Nanobody variants against TatC

The target is the preprotein translocase subunit TatC from Pseudomonadota.

Target sequence, possibly a single domain: MTGHDHHQRSERIAEEDLVEMVGRFYARVRRDALLGPVFDHGVHDWNRHLHRLVAFWSSVINGTGRYRGDPMAIHAAQAITPQMFDRWLGLWRETTMAVLDPPSAALMQERAERMADAIRRHIS

Starting nanobody, numbered sequentially along the chain: EVQLVESGGGLVQPGRSLTLSCAASGFSIIEGRMGWYRQAPGKQRELVAAIRRRKTEYADSVKGRFTISRDNAKNSIYLQMNSLRPEDTALYYCAAELYYSEKTYWGQGTQVTVSS

In silico complex, binder last:
């Protein structure tokens, strides 16, 4: 019908796949010696937090529009080091490859790398 | 509060079938790997079948006879057990390994006895 709606209208990664990916990723982050202290700060209800993170990634990947916040702004406020960024992206890549089919993993890796690059430019 | 409630166990003759059910509450079953384990007297608890998203896993001893399934709308998983054998006699447990938790959650178990 309308040309301006033709992109990002269909699910590119199923919600259940996002739930597993995000859930397993953040479990690994929480256990990580370098990242755990930074990312576990202030979270009292991981089920609720997981749902917010899934909503964010659903918006990024599938264009759902359910999330409008900037979860990466939280990372900038926590004094993230270059070593922490590299560790985060490494865990992300490993988890996407373990959980998702290759096209979906590549898509999520690409979006996370773009986001990390944007954050690095703002805090460097 | 995470709870898992099994049902459907009983006494059956060899070669017959049973369906086990596990109703979950306190979480959505898409948030973890769901599974069935069993423990026979004097033996260690062993995995029977597990399901997550598009992947199922089965112990070699039950492949082709048992089928795990789930119904997300009812927040439940099932184990269809066909061609039952005396060696399938055990207490069967529903288990949930939530992706964001290090804890495995267990039901209280339902007894399956296969005997003439």
């Amino acid at each position: 019908m309308t040309g301006h709606d033709h992109h990002q209208r269909s699910e590119r990664i199923a919600e259940e796949d996002l739930v597993e990916m995000v859930g397993r990723f953040y479990a690994r982050v929480r256990r990580d010696a370098l990242l755990g202290p930074v990312f576990d700060h202030g979270v009292h209800d991981w089920n609720r937090h997981l749902h917010r993170l899934v909503a964010f990634w659903s918006s990024v990947i599938n264009g759902t529009g359910r999330y409008r916040g900037d979860p990466m702004a939280i990372h900038a406020a926590q004094a993230i080091t270059p070593q922490m960024f590299d560790r985060w992206l490494g865990l992300w890549r490993e988890t996407t490859m373990a959980v998702l089919d290759p096209p979906s993993a590549a898509l999520m890796q690409e979006r996370a790398e773009r986001m990390a690059d944007a954050i690095r430019r703002h805090i460097s | 509060e995470v709870q898992l409630v099994e049902s459907g166990g009983g006494l059956v003759q060899p070669g017959r079938s049973l369906t086990l059910s596990c109703a979950a509450s306190g979480f959505s079953i898409i948030e973890g790997r769901m599974g069935w384990y069993r423990q026979a007297p004097g033996k260690q608890r062993e995995l029977v079948a597990a399901i997550r998203r598009r992947k199922t896993e089965y112990a070699d001893s039950v492949k082709g006879r048992f089928t795990i399934s789930r119904d997300n709308a009812k927040n439940s998983i099932y184990l269809q057990m066909n061609s039952l054998r005396p060696e399938d006699t055990a207490l069967y447990y529903c288990a949930a390994e939530l992706y964001y938790s290090e804890k495995t959650y267990w039901g209280q178990g339902t007894q399956v006895t296969v005997s003439s």

However plausible, the structures and binding effects described here are computed, not measured.

1. What happens when the starting nanobody takes Glu31Pro in CDR1 together with Tyr100Glu in CDR3? Result: The pair is predicted to be very harmful. Glu31 originally hydrogen-bonds to target His51, while Tyr100 rests on target Leu50 and makes a backbone hydrogen bond with target Arg30. The variant cannot be placed reliably on the target. Proline may distort its loop, and glutamate may suit a leucine neighbour poorly, but this step cannot separate the two effects.

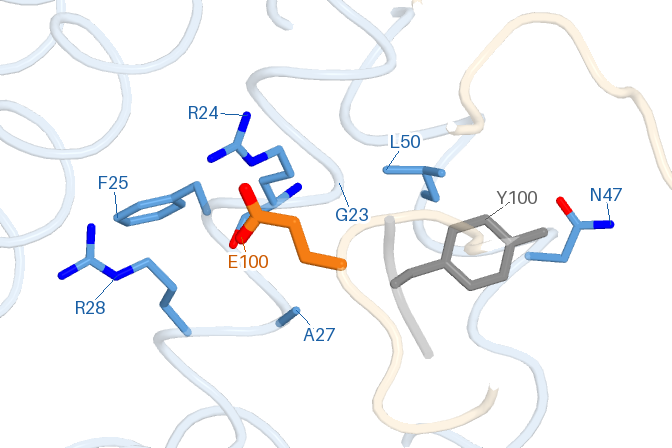
Tyr100Glu overlaid on the earlier pose, with the old side chain gray, the new one orange and target residues, including Gly23, Ala27 and Leu50, blue. Dashes in these pictures mark polar contacts in a single prediction; the discussion ignores those that don't recur across predictions.

2. How does Tyr100Glu fare when paired with Ile30His in CDR1? Result: This combination is also predicted to be very harmful. The mutations replace an isoleucine lying against target Glu16 and the ring beside target Leu50, and no dependable binding mode emerges. Tyr100Glu is common to both steps, which casts suspicion on a charge at that site, although it is not tested alone.

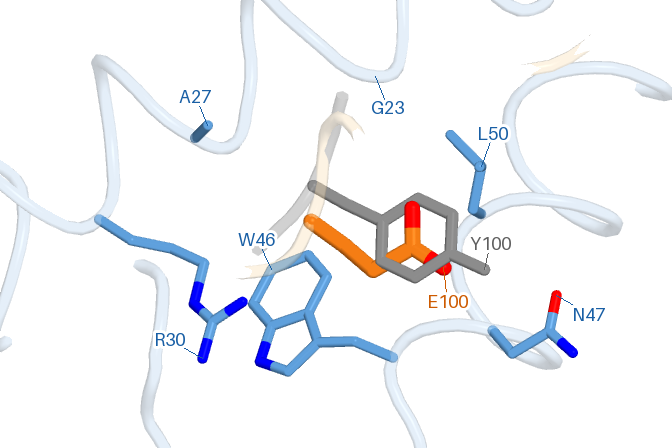
Tyr100Glu overlaid on the earlier pose, near target Arg30, Trp46 and Leu50.

3. What does Tyr99Ile do in CDR3? Result: It is predicted to be severely harmful. Tyr99 lies along a target helix, over Glu20, Gly23 and Arg24, whereas the isoleucine variant has no convincing placement. Glycine leaves a shallow space on a helix, and a broad ring probably covers it better than a short, branched side chain.

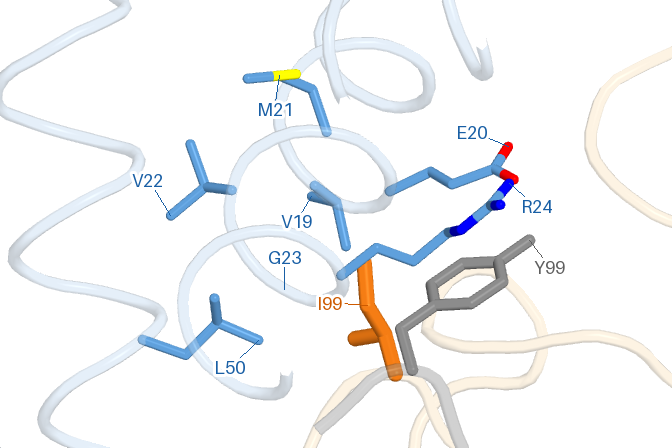
Tyr99Ile superimposed on the earlier pose, beside target Glu20, Gly23 and Arg24.

4. How does the nanobody respond to Arg52Tyr in CDR2? Result: The predicted effect is very harmful. Arg52 forms a salt bridge with target Glu20, though it also sits near the positive charge of target Arg24. With tyrosine, the arrangement of the complex becomes uncertain. The large, rigid ring may fit poorly here while offering no charge in return.

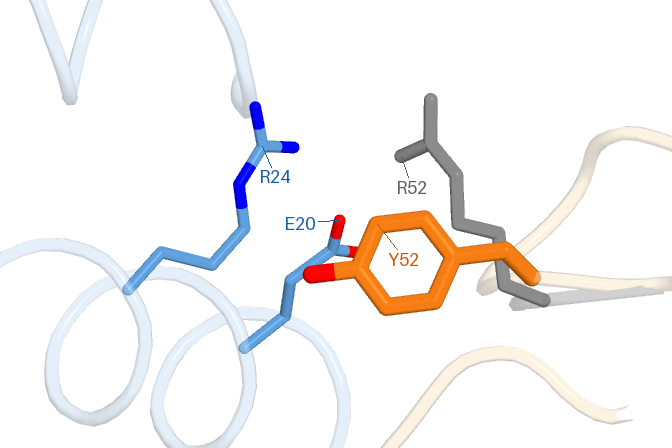
Arg52Tyr laid onto the earlier pose, with target Glu20 and Arg24.

5. What comes of Tyr99Lys in CDR3? Result: Lysine is predicted to be very harmful, so the starting nanobody remains the best design so far. It could in principle pair with target Glu20, but no trustworthy complex is found. As with isoleucine, the likely cost is the loss of the ring over target Gly23, and repulsion from target Arg24 may add to it.

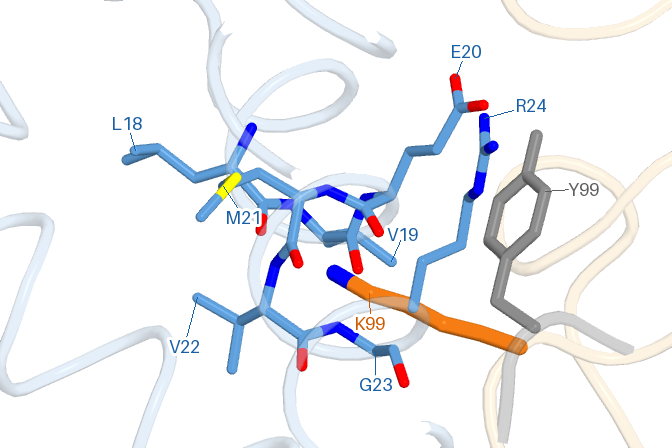
Tyr99Lys laid onto the earlier pose, along target Val19, Glu20, Gly23 and Arg24.

6. What is the effect of Arg52His in CDR2? Result: The mutation is predicted to be helpful and joins the best design so far. The salt bridge to target Glu20 gives way to a glancing contact, while the nanobody's Tyr100 gains a contact with target Gly23. Histidine is smaller than tyrosine and mostly neutral, so it may ease repulsion from target Arg24 without crowding the site.

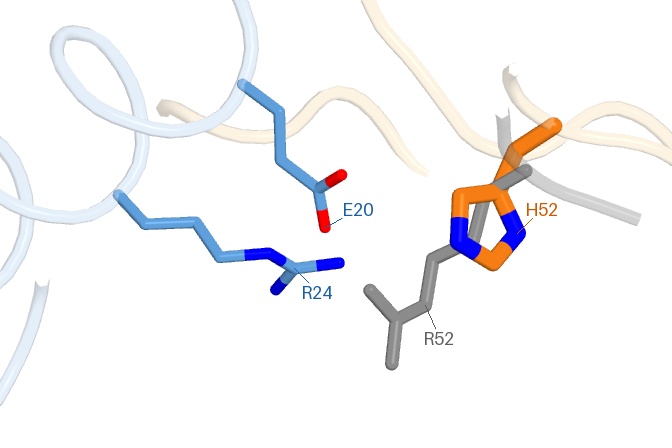
Arg52His next to target Glu20 and Arg24.

7. With His52 in place, what does Tyr100Leu do in CDR3? Result: It is predicted to be helpful and is carried forward. Tyrosine touches target Gly23 and Leu50, whereas leucine nestles against target Tyr26, Trp46 and Leu50. These residues form a hydrophobic patch, which a compact, nonpolar side chain appears to fit better than the longer tyrosine. The same chemistry would disfavor the glutamate tried earlier.

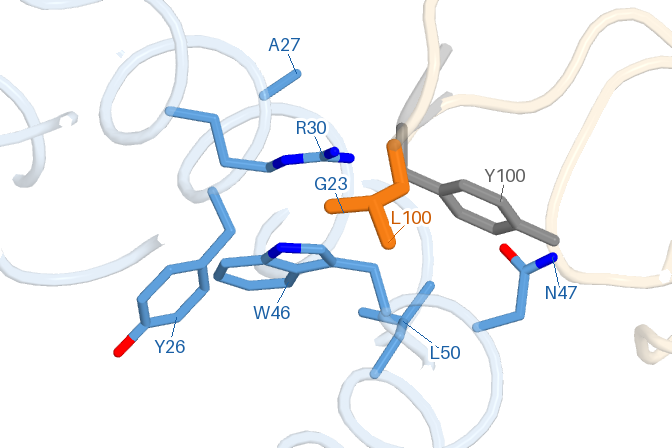
Tyr100Leu among target Gly23, Tyr26, Trp46 and Leu50.

8. What about Ser101Leu, at the neighbouring CDR3 position? Result: A very harmful effect is predicted, and serine stays. Ser101 has no consistent contact with the target, yet the leucine variant lacks a reliable bound position. No lost serine contact explains this, though a small polar residue may matter to the shape of the loop.

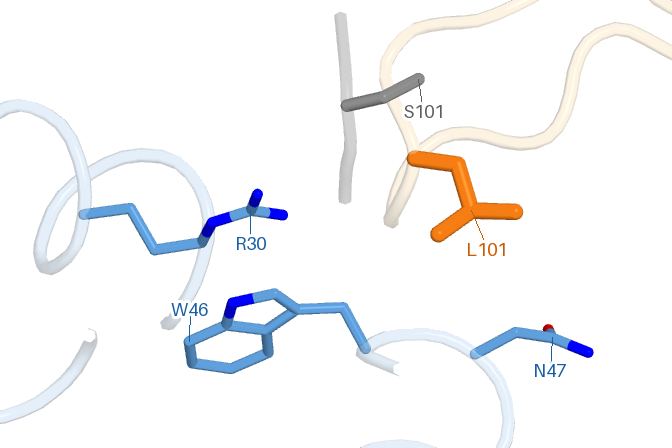
Ser101Leu with target Arg30, Trp46 and Asn47.

9. How do Gly26Ala and Glu31Leu act together in CDR1? Result: They are predicted to be strongly harmful, and neither is kept. In the best design so far, Gly26 only grazes target Asn47, and Glu31 now rests against target Val19 and Leu50. Leucine might seem a natural match for that nonpolar pair, but the variant yields no credible complex. The cause could be either mutation, since replacing glycine also restricts the backbone.

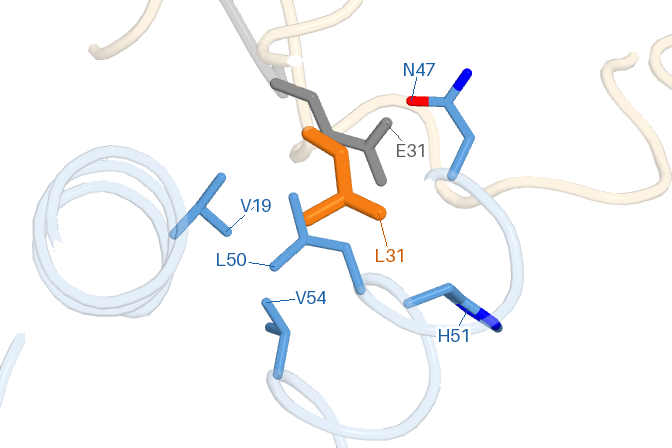
Glu31Leu near target Val19, Leu50 and His51.

10. What follows from combining Ile29Val in CDR1 with His52Arg in CDR2? Result: The pair is predicted to be helpful, and both enter the best design so far. Neither isoleucine nor valine at position 29 touches the target steadily. His52 only brushes target Glu20 and Arg24, while the returning arginine lies against Glu20 and restores the salt bridge.

Because the opposite swap is favored in step 6, arginine is not simply the better residue. Its value may depend on its surroundings, which now include the nanobody's Leu100, or Val29 may help indirectly. Neither mutation can be credited alone.

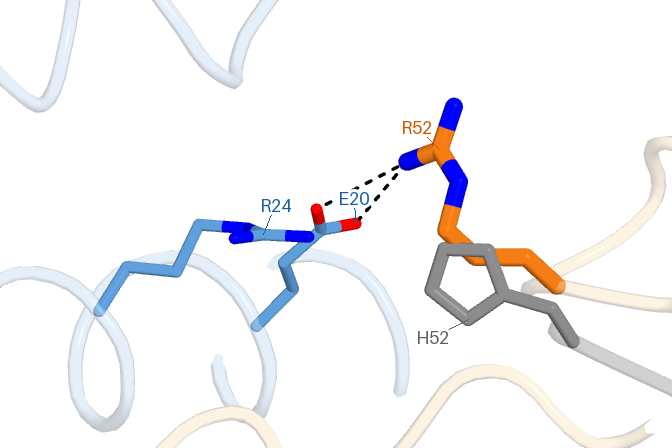
His52Arg beside target Glu20 and Arg24.

11. What happens with Arg53Leu in CDR2 plus Glu102Arg in CDR3? Result: Together they are predicted to be very harmful. Arg53 lies against target Glu16, forms salt bridges with target Asp17 and Glu20, and hydrogen-bonds to the backbone of target Val99. Glu102 touches target Ala27 and pairs with target Arg31. The variant cannot be positioned with confidence. Both mutations remove a complementary charge, and Arg102 may also repel target Arg31, so either could be responsible.

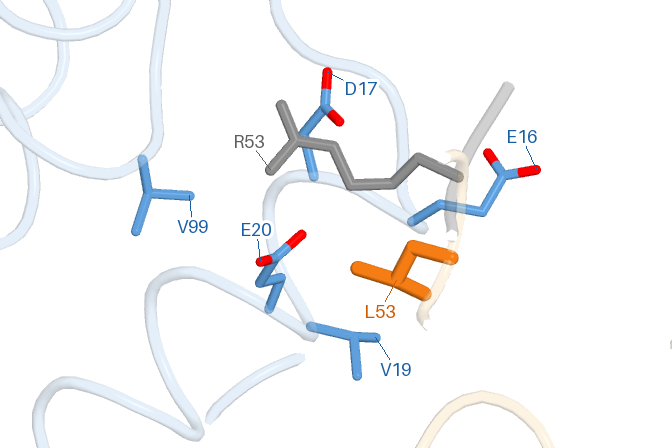
Arg53Leu with target Glu16, Asp17, Glu20 and Val99.

12. How does Ser101Leu behave now that the nanobody carries Val29 and Arg52? Result: Once again it is predicted to be very harmful. This time a complex is modelled, in which leucine reaches target Asn47, where serine had no steady partner. The nanobody's Leu100 also gains target Val19, Val22 and His51. However, Arg52 and Arg53 lose their close packing against target Glu20, and Tyr99 loses target Gly23. The interface seems to shift, trading central contacts for less useful ones.

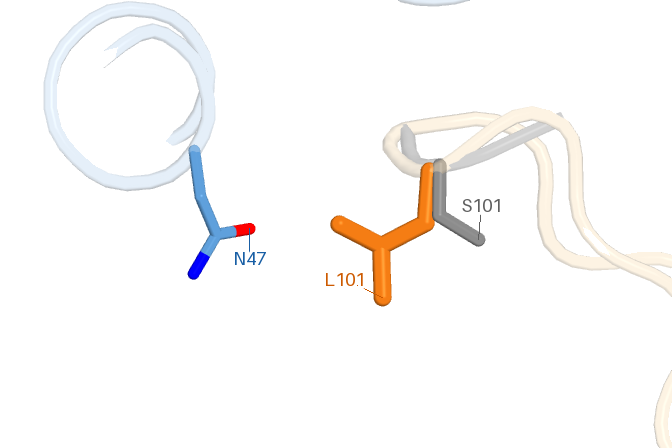
Ser101Leu near target Asn47, with the earlier nanobody laid onto the new pose.

13. What does Arg53Tyr do on its own in CDR2? Result: The swap is predicted to be severely harmful. Tyrosine still lies against target Glu16, Asp17 and Glu20 and hydrogen-bonds to Asp17, but the salt bridges and the bond to target Val99 disappear.

Elsewhere, the nanobody's Ile30, Tyr99 and Leu100 make new interactions with target Val19, Glu20 and Ala27, respectively. Meanwhile Glu31 leaves target Val19, Arg52 loses its packing against target Glu20, and Glu102 loses its salt bridge to target Arg31. Covering the acidic patch is apparently no substitute for matching its charge.

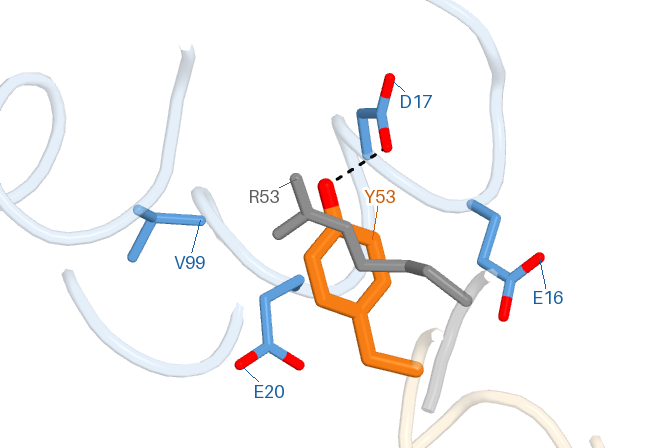
Arg53Tyr among target Glu16, Asp17, Glu20 and Val99.

14. How does Ile30Leu in CDR1 compare with the best design so far? Result: It is predicted to be harmless, leaving the design about level, and is not adopted. Leucine rests against target Glu16 just as isoleucine does, which suggests that this contact accepts either nonpolar shape.

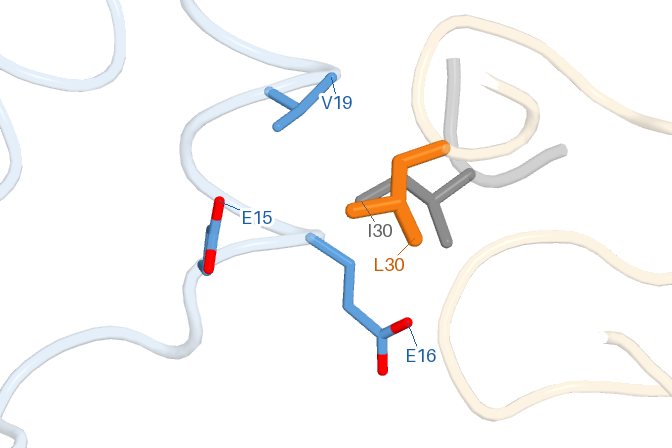
Ile30Leu beside target Glu15, Glu16 and Val19.

15. What is the outcome of Arg53Asp in CDR2? Result: Aspartate is predicted to be very harmful. It puts a short, negative side chain where arginine bridges target Asp17 and Glu20, and no reliable complex remains. Repulsion is a likely contributor, and the leucine and tyrosine variants are also consistent with a need for positive charge here.

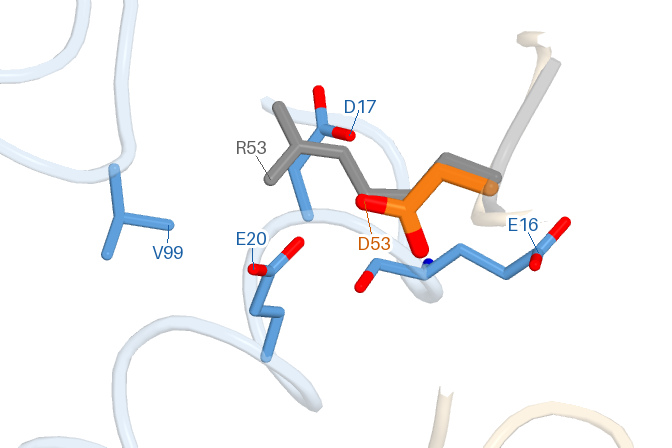
Arg53Asp superimposed on the earlier pose, near target Glu16, Asp17 and Glu20.

16. What do Glu31Phe in CDR1 and Leu100Tyr in CDR3 do together? Result: The predicted effect is strongly harmful, and neither is kept. Glu31 touches only target Val19, while phenylalanine adds target Leu50, His51 and Val54. Tyr100 keeps target Leu50 but gives up Tyr26 and Trp46, and the nanobody's Ile30 moves from target Glu16 to Val19. Step 7 suggests that losing Leu100 accounts for part of the cost, but the contribution of Phe31 is unresolved.

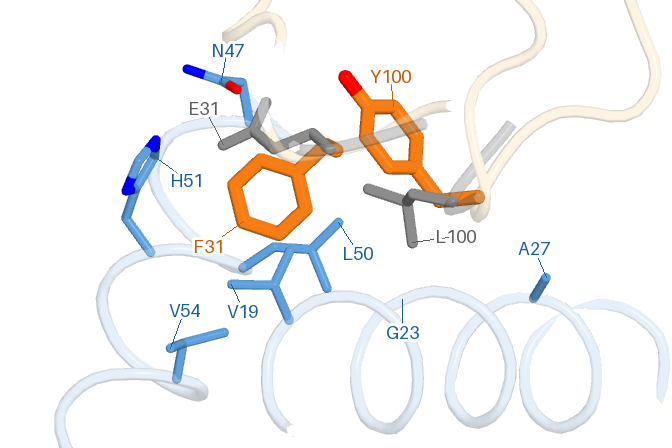
Leu100Tyr and Glu31Phe with target Val19, Leu50, His51 and Val54.

The best design overall is the one from step 10, which differs from the start by Ile29Val and Tyr100Leu. It is predicted to be far better than the starting nanobody, with moderate confidence in its modelled interface.

Final sequence: EVQLVESGGGLVQPGRSLTLSCAASGFSVIEGRMGWYRQAPGKQRELVAAIRRRKTEYADSVKGRFTISRDNAKNSIYLQMNSLRPEDTALYYCAAELYLSEKTYWGQGTQVTVSS

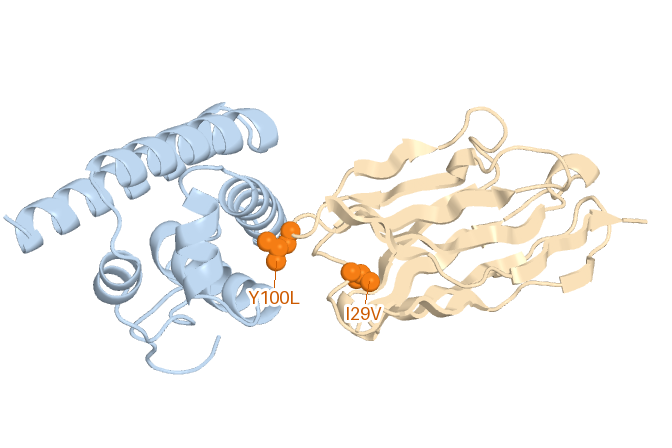
The final complex, with the target pale blue, the nanobody pale orange and the side chains from Ile29Val and Tyr100Leu as orange spheres.

What does this target want from a binder? The predictions favor positive charge facing the target's acidic Glu16, Asp17 and Glu20. The nanobody's Arg53 is the clearest case, supported by Arg52 at target Glu20 and by framework Arg70, which is never varied, at target Glu16. Position 52 can also take histidine, depending on context.

In CDR3, they favor tyrosine at 99 across the target helix around Gly23, leucine at 100 against target Tyr26, Trp46 and Leu50, and the small serine at 101. Glu102 supplies a negative partner for target Arg31. In CDR1, position 30 accepts isoleucine or leucine.

The predictions argue against removing the charge at nanobody position 53, replacing the ring at 99, or placing tyrosine at 52 or leucine at 101. Glutamate at 100, arginine at 102 and replacements for Glu31 also look unfavorable, although they appear only in pairs of mutations. Extra contacts bring no predicted benefit here when they come at the expense of the central salt bridges and packing.